Nanobody replacements at a helical surface of an MPN domain protein

The surface this nanobody covers, on an MPN domain-containing protein from Bacillota, is formed by two helices and the loops that follow them. It offers a hydrophobic patch, with charged side chains on one side and exposed backbone on the other.

Target sequence: MGVADSSSKKKPGGVHQGHRQRVKQEFMARGLAGMPDHRALELLLFFSIPQGDVNPLAHELVEQFGSLAGVFNATREQLLAVKGIGENTATLIHLMPALAGRYLEERSSFEGQLTDSWHFKELLMPLFFGARNEMVYVVCMDGKQKLISCRKLGEGVPDQVEVTGRQVVEAALACGATRVALAHNHVSGIAMCSAQDVHTTKYLAQLLRQVGVCLVDHFVIAEDEMVSMRESGYLTV

Starting nanobody: QLQLVESGGGLVQAGGSMRLSCAASRNIESYAMGWHRQAPGKQRELVAKIYRTRINYADSVKGRFTISRDNTKNTVYLQMNSLKVEDTAVYYCAAFDISEIELYWGQGTQVTVSS

Folding the sequences together gives this model.
Amino acid sequence: MGVADSSSKKKPGGVHQGHRQRVKQEFMARGLAGMPDHRALELLLFFSIPQGDVNPLAHELVEQFGSLAGVFNATREQLLAVKGIGENTATLIHLMPALAGRYLEERSSFEGQLTDSWHFKELLMPLFFGARNEMVYVVCMDGKQKLISCRKLGEGVPDQVEVTGRQVVEAALACGATRVALAHNHVSGIAMCSAQDVHTTKYLAQLLRQVGVCLVDHFVIAEDEMVSMRESGYLTV
Amino acid sequence: QLQLVESGGGLVQAGGSMRLSCAASRNIESYAMGWHRQAPGKQRELVAKIYRTRINYADSVKGRFTISRDNTKNTVYLQMNSLKVEDTAVYYCAAFDISEIELYWGQGTQVTVSS
């Protein structure tokens, strides 16, 4: 076999092209599960380093920065100091956590709008995971119920968390919200709307309306359970 | 007790512009200030509000109306551009005292937009 191929010529020892296909096929079949850090990084490097064996470079990056996360957290200057890392590769490495972060924000907001209880559950449940105190949060949203911010208003002993109308109104106005939701937890109890919770919530809803803010719901959280006051029939906003 | 006095209303042709002013009897820096309007036979609705650096508008006026304030003159403004007949209403200045949980209203000023 002596015919020269001039259209996509490779250097002698084109074994790394077969290797690249095998790593890509592994990812397409099983995702990243079970893939060691250097292999996952090697796969990423294929897209910024189009030719050659990047396996040694992937190993070097993991060794130097400690882990895949360590590589993504490295500064641009630290990355460029590694032989074989150019501007495109350093940019790609920094782009990955930035895109992942934006993807997670958009996914947790479901089309960017908090319209259903499950949207709120996805946002709120992590805030109360492992909580040892009662906490109160306000979820500030715009007129389309897109998240503006989610803020803790108070924390204290069970049944003693104090949240004033002043605090709620100021938080809503300070973030420019036109819609809000409230959330609180019961540390060692059932997710259940007390009569006092309902009374306070109705007062706050009326107060917020005076400044052009709609209180759309109040969620009560205990352990893995979240109860909506609106869906439970205690609140009509 | 806070007093609010609106001025600047009147008759204007559709497509025209008008600026409303609301003079307050004391410093308004800590208040949430707003403009509301009430058309004949309709409920009063929020048009624009301002608190610190945060501004909100009703959808029906976005891009046409601008709320602003001058804390040194204790005055809030509503600049109304590209006026429509549907903007005809009595316009009220409102101030909300967050610390006292108290809402104050002006007497209102009539805005009439003719076709």

Numbering is sequential along each chain and follows no antibody scheme. At the start, the binder's CDR2 lies over target L173 and A174 and the loop running on to T178. CDR3 spans both helices, reaching R166, V169 and L173 on the first and L207, Q210 and V211 on the second. All structures and changes in binding described here are computed, and none is measured.

1. The first candidate is K49->R/S99->E. In CDR2, K49 rests against target L173 and hydrogen-bonds to the V211 backbone, while S99 in CDR3 only grazes target R166. The modelled interaction gets stronger, and this becomes the current lead. R49 keeps the lysine's contacts and adds a hydrogen bond to the backbone of target A177, and E99 forms a salt bridge with R166. Either the loop-bridging guanidinium or the charge pair could be responsible.

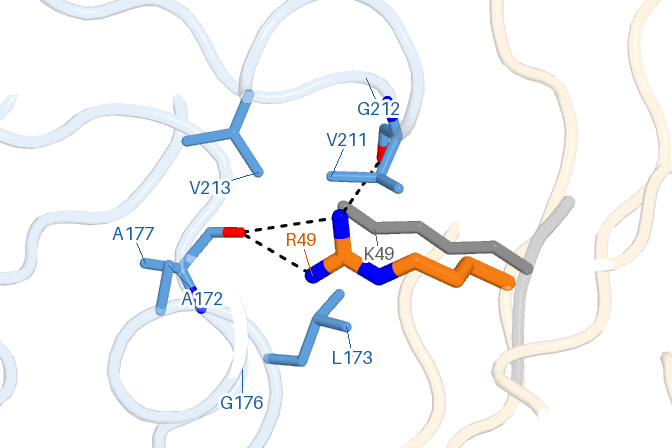
K49->R near target L173, A177 and V211, with the old side chain gray, the new one orange and target residues blue. In every panel, a dashed line is a polar contact in that particular model; the description keeps to bonds found in a majority of the models.

2. I98->A/E99->D shortens neighbouring CDR3 residues: I98, which lies against target E170 and L173, and E99, the partner of target R166. The candidate scores below the current lead. Both new side chains hardly reach the target and the salt bridge is gone, although binder A32 now meets L173. Lost reach is the likely cause, at either position or both.

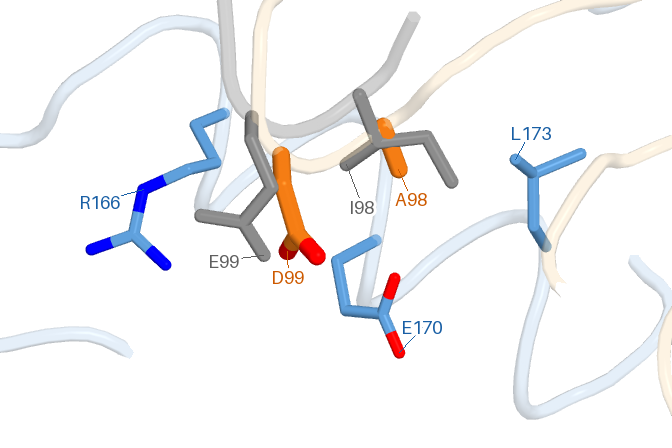
I98->A/E99->D with target R166, E170 and L173.

3. I98->V takes a single carbon from the isoleucine that contacts target E170 and L173. The modelled interaction is essentially unchanged, and the lead keeps I98. Valine holds on to E170 but lets go of L173, which binder A32 now touches, perhaps making up the difference.

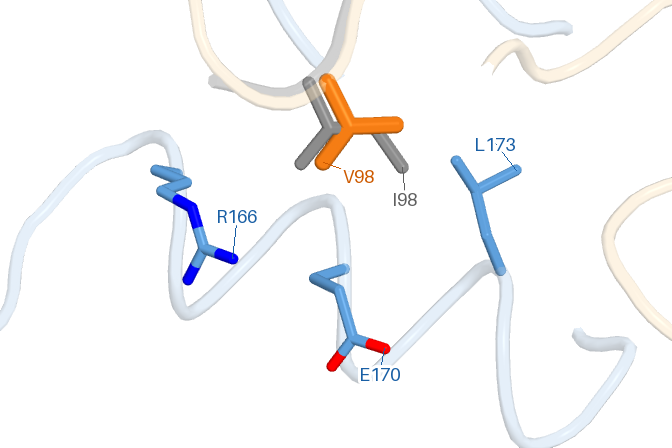
I98->V beside target R166, E170 and L173.

4. In CDR2, Y51->W replaces a tyrosine that covers target L173 and A174 and hydrogen-bonds to E170. This one scores below the current lead. Tryptophan touches the same residues but makes no hydrogen bond to E170. That loss may matter, or the larger ring may sit less comfortably against the helix.

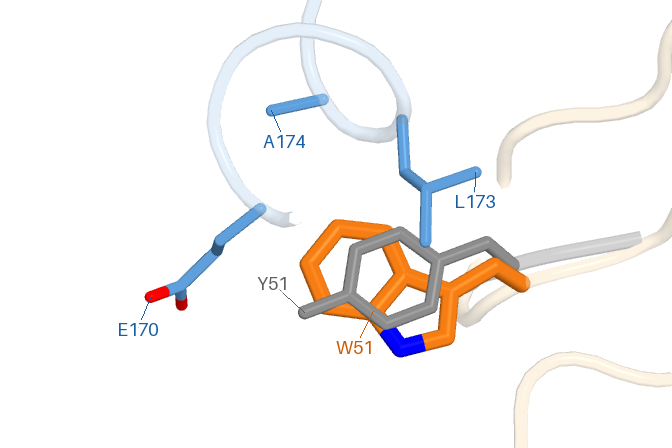
Y51->W against target E170, L173 and A174.

5. Y51->R/R54->T changes that same tyrosine along with R54, which runs along target A174, C175 and G176 and hydrogen-bonds to the A174 backbone. The modelled interaction gets much weaker, and the nanobody can no longer be placed reliably. There are thus no new contacts to interpret. Plausibly CDR2 loses its fit around the end of the helix, but neither replacement can be singled out.

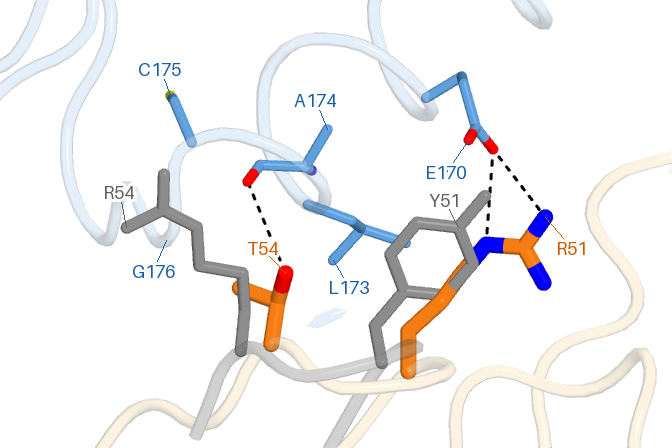
Y51->R/R54->T with target E170 and L173 through G176.

6. A32->V enlarges a CDR1 alanine at the fringe of target L173. The result is a weaker modelled interaction than the lead's. Valine does make proper contact with L173, but binder I98 loses its own. The two side chains seem to compete for the same leucine, so extra bulk here may simply displace existing packing.

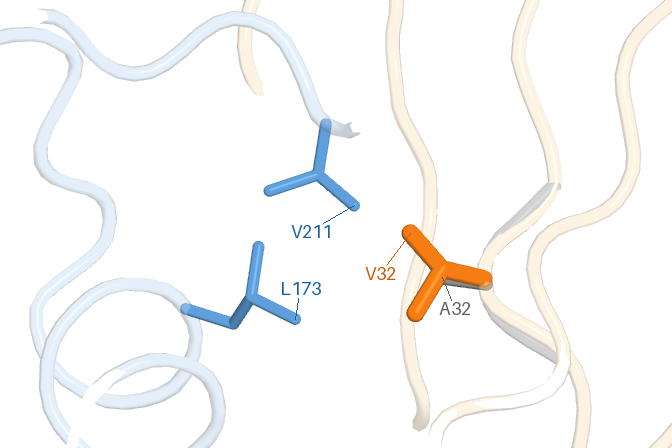
A32->V near target L173 and V211, with the old binder laid onto the new pose.

7. R49->G removes the side chain that leans on target L173 and links the backbones of A177 and V211. The candidate scores below the current lead. Glycine only brushes target Q210, and the nanobody shifts. Binder Y51 leaves E170 and A174 for V211, R54 picks up L173 and the A177 backbone, and N56 loses its hydrogen bond to G176. A long side chain at 49 probably holds CDR2 in register.

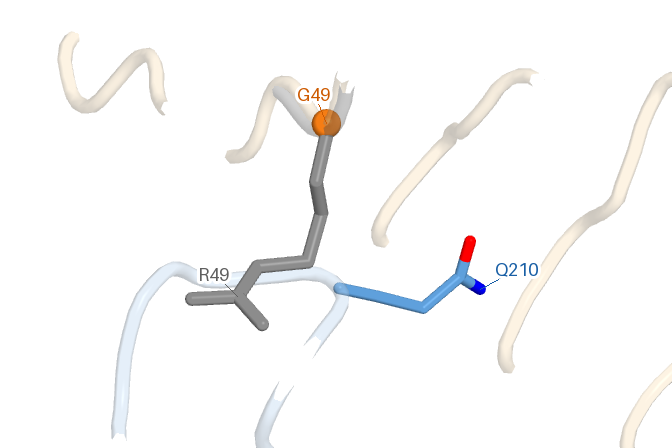
R49->G and target Q210, with the old binder laid onto the new pose.

8. R54->K keeps the positive charge where arginine lies along target A174, C175 and G176 and bonds to the A174 backbone. The modelled interaction strengthens, and K54 joins the current lead. Lysine covers the same residues without the hydrogen bond, and the bond from binder Y51 to target E170 also disappears, so the contacts do not explain the gain. A slimmer cation may suit this helix end, where backbone carbonyls tend to be exposed.

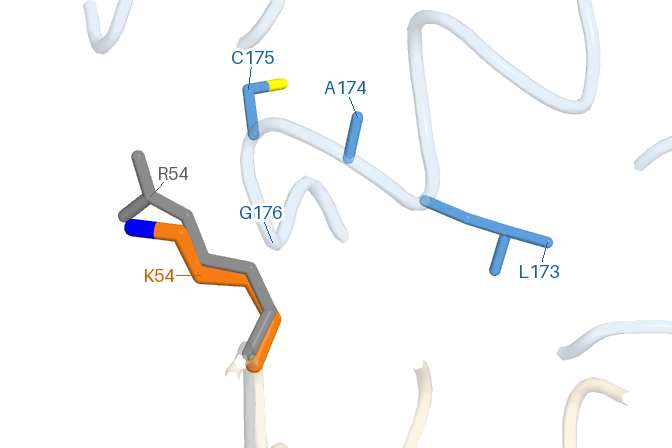
R54->K alongside target L173, A174, C175 and G176.

9. F96->R/I98->P alters two hydrophobic CDR3 residues. F96 sits among target V169, L207 and V211, and I98 in this lead touches R166, E170 and L173. The pair scores far below the current lead, with no dependable bound arrangement. Arginine would put a charge into a nonpolar patch and proline could distort the loop; either might be enough.

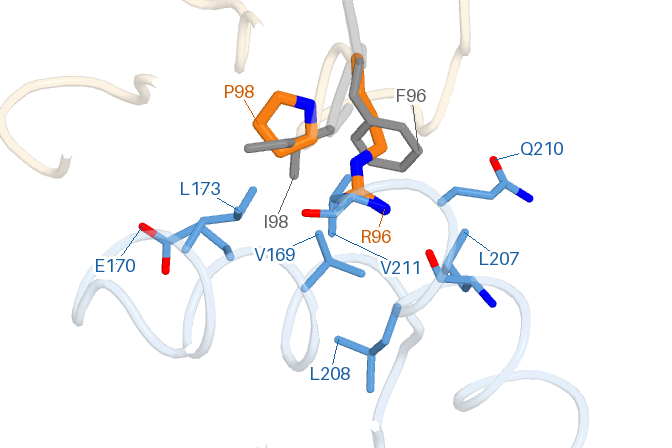
F96->R/I98->P laid onto the earlier design's pose, near target V169, L173, L207 and V211.

10. K54->Y puts an aromatic ring in place of the lysine covering target A174, C175 and G176. The modelled interaction becomes far weaker. Tyrosine touches A174 and hydrogen-bonds to its backbone but leaves C175 and G176, while binder Y51 regains its bond to E170 and loses A174. The added hydrogen bonds apparently cannot make up for losing a flexible, positive side chain.

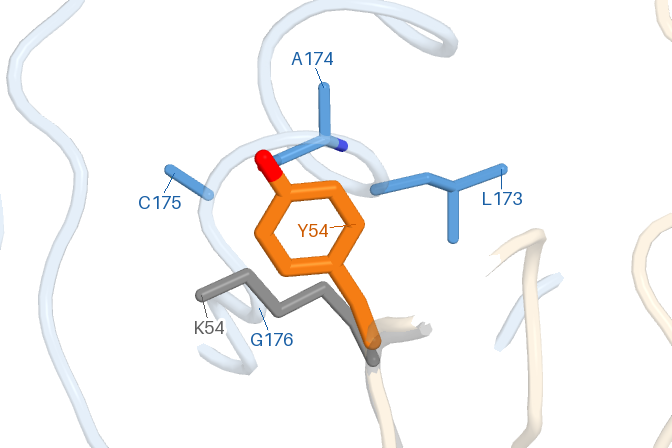
K54->Y with target L173, A174, C175 and G176.

11. I101->L moves the branch point of a CDR3 side chain lying against target R166 and L207. It scores above the current lead and is carried forward. Leucine keeps those contacts and also reaches G165, while binder F96 gains target Q210 and Y51 recovers its hydrogen bond to E170. Branching farther from the backbone probably lets CDR3 settle more closely across the helices.

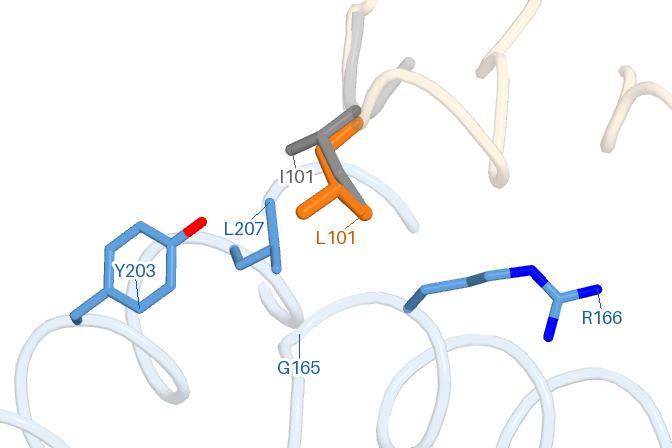
I101->L among target G165, R166, Y203 and L207.

12. R52->H/K54->L replaces two CDR2 cations: R52, salt-bridged to target E170, and K54, over A174, C175 and G176. A large weakening of the modelled interaction follows. Histidine finds no lasting contact, whereas leucine touches the same residues as lysine. Since that packing survives, lost positive charge is a reasonable suspect, though this candidate cannot tell us at which position.

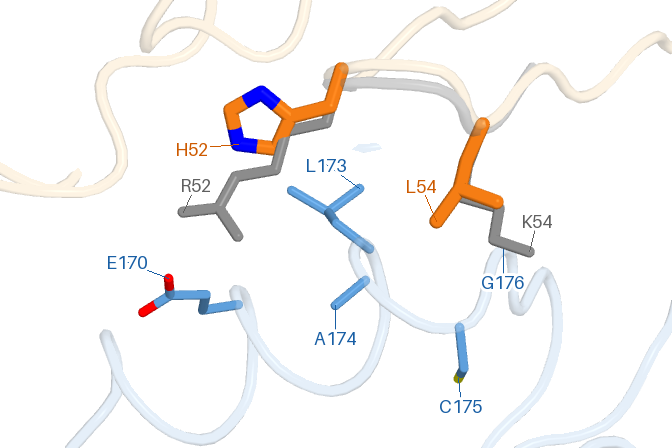
R52->H/K54->L with target E170 and L173 through G176.

13. L101->E introduces an acid where leucine meets target G165, R166 and L207. The candidate scores about level with the current lead, which retains L101. Glutamate preserves that packing and hydrogen-bonds to target Y203 and the backbones of G165 and R166, while binder F96 loses Q210. The new bonds may only just repay the cost of stripping water from a carboxylate.

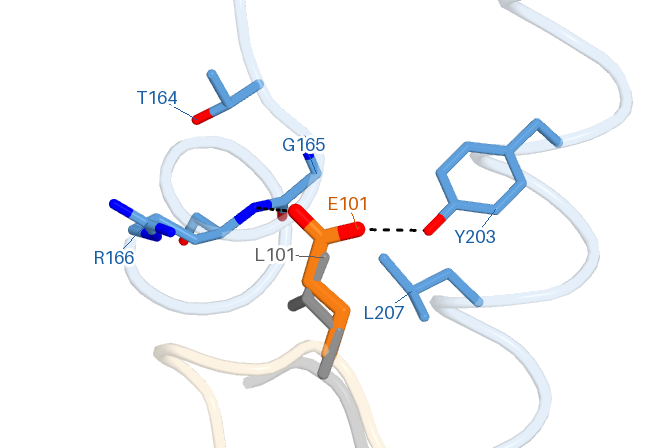
L101->E among target G165, R166, Y203 and L207.

14. I55->T/I98->V pairs a CDR2 position that has no persistent target contact with the isoleucine now touching target R166 and L173. There is little change in the modelled interaction, and neither replacement is kept. T55 also stays clear of the target, V98 contacts E170 instead, and binder K54 loses A174. As in candidate 3, valine seems an adequate substitute at 98.

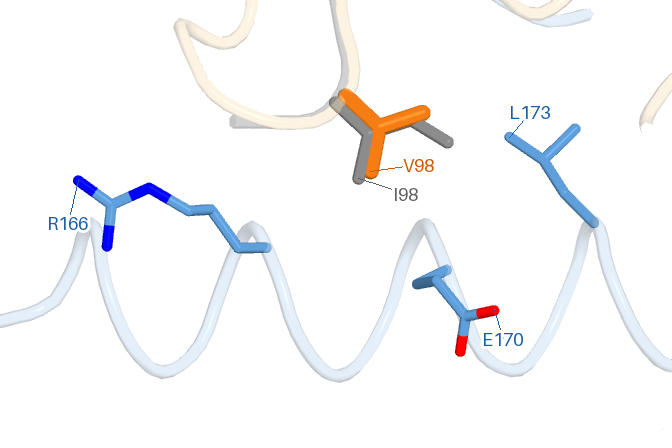
I98->V with target R166, E170 and L173.

15. E99->S/L101->I restores two starting residues, in place of the glutamate paired with target R166 and the leucine on G165, R166 and L207. This scores below the current lead. The salt bridge and the G165 contact go, as does the contact of binder F96 with Q210, although binder L46 gains target G212. Candidate 11 suggests that isoleucine accounts for at least part of the drop, so the share of E99 remains unknown.

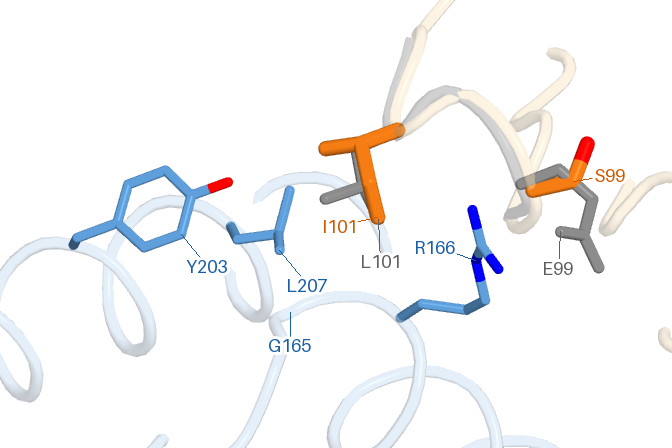
E99->S/L101->I near target G165, R166, Y203 and L207.

16. R52->S exchanges the arginine paired with target E170 for a small polar residue. The modelled interaction holds about steady, and R52 stays in the lead. Serine makes no stable contact, and binder Y51 also loses its bond to E170, so polar contacts with this glutamate appear dispensable. That points toward K54->L as the larger problem in candidate 12, though histidine at 52 could carry its own penalty.

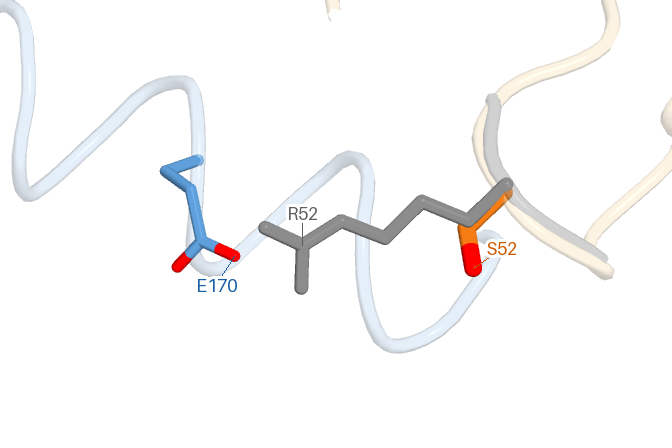
R52->S opposite target E170.

17. Y51->F removes the hydroxyl that bonds to target E170 from the ring covering L173 and A174. The candidate scores roughly the same as the current lead and is not adopted. Phenylalanine keeps the ring contacts, while binder R52 settles against E170 and I98 loses L173. The ring seems to be what counts, which makes size or shape the likelier trouble with tryptophan in candidate 4.

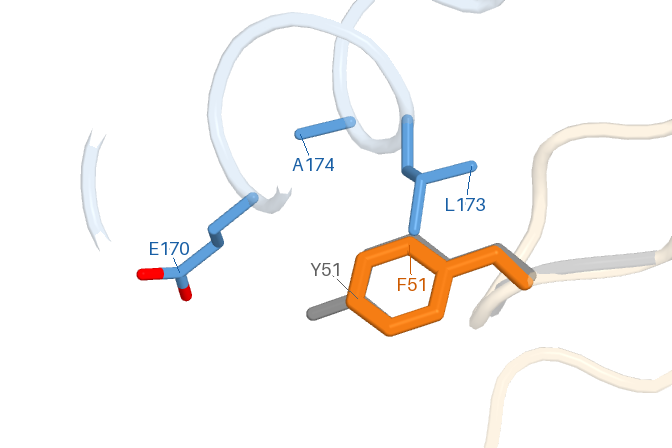
Y51->F against target E170, L173 and A174.

The best design overall is candidate 11, which carries K49->R/R54->K/S99->E/I101->L. It scores far above the starting nanobody, and its interface is predicted with confidence.

Final nanobody: QLQLVESGGGLVQAGGSMRLSCAASRNIESYAMGWHRQAPGKQRELVARIYRTKINYADSVKGRFTISRDNTKNTVYLQMNSLKVEDTAVYYCAAFDIEELELYWGQGTQVTVSS

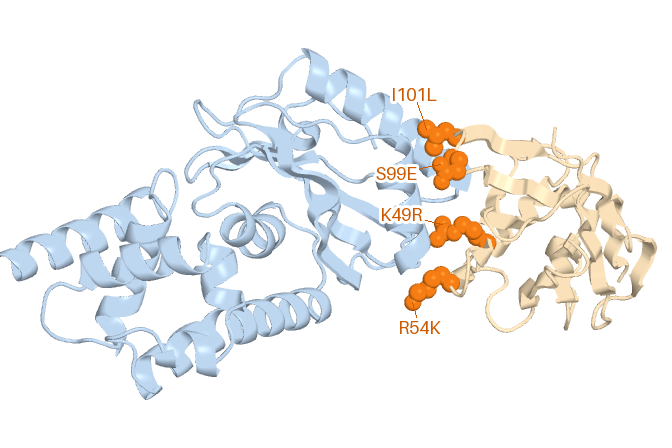
The whole final complex, with the target pale blue, the binder pale orange and side chains that differ from the start as orange spheres.

On this target, the predictions favor a binder that covers the hydrophobic patch with closely fitting side chains. Binder F96 lies across target V169, L207 and V211, although it is never replaced alone. Around target L173, the preference is for tyrosine or phenylalanine at binder position 51, isoleucine or valine at 98, and a small alanine at 32. At 101, leucine is favored over isoleucine, and glutamate does about as well as leucine.

At the edges, the predictions favor long, positive side chains facing the target's loops: R49 linking the A177 and V211 backbones, and lysine at 54 over the end of the first helix. Binder E99 complements target R166, though its separate value, like that of arginine over lysine at 49, is not established. The polar bonds from binder positions 51 and 52 to target E170 appear optional.

The changes to avoid, by these predictions, are extra bulk at 32 or 51, glycine at 49, and tyrosine or probably other uncharged residues at 54. Shortening 98 and 99 together is also disfavored, as are the paired replacements that put arginine in place of the ring at 51 or 96. An added hydrogen bond is by itself a poor guide to predicted binding here, where shape and well-placed charge seem to matter more.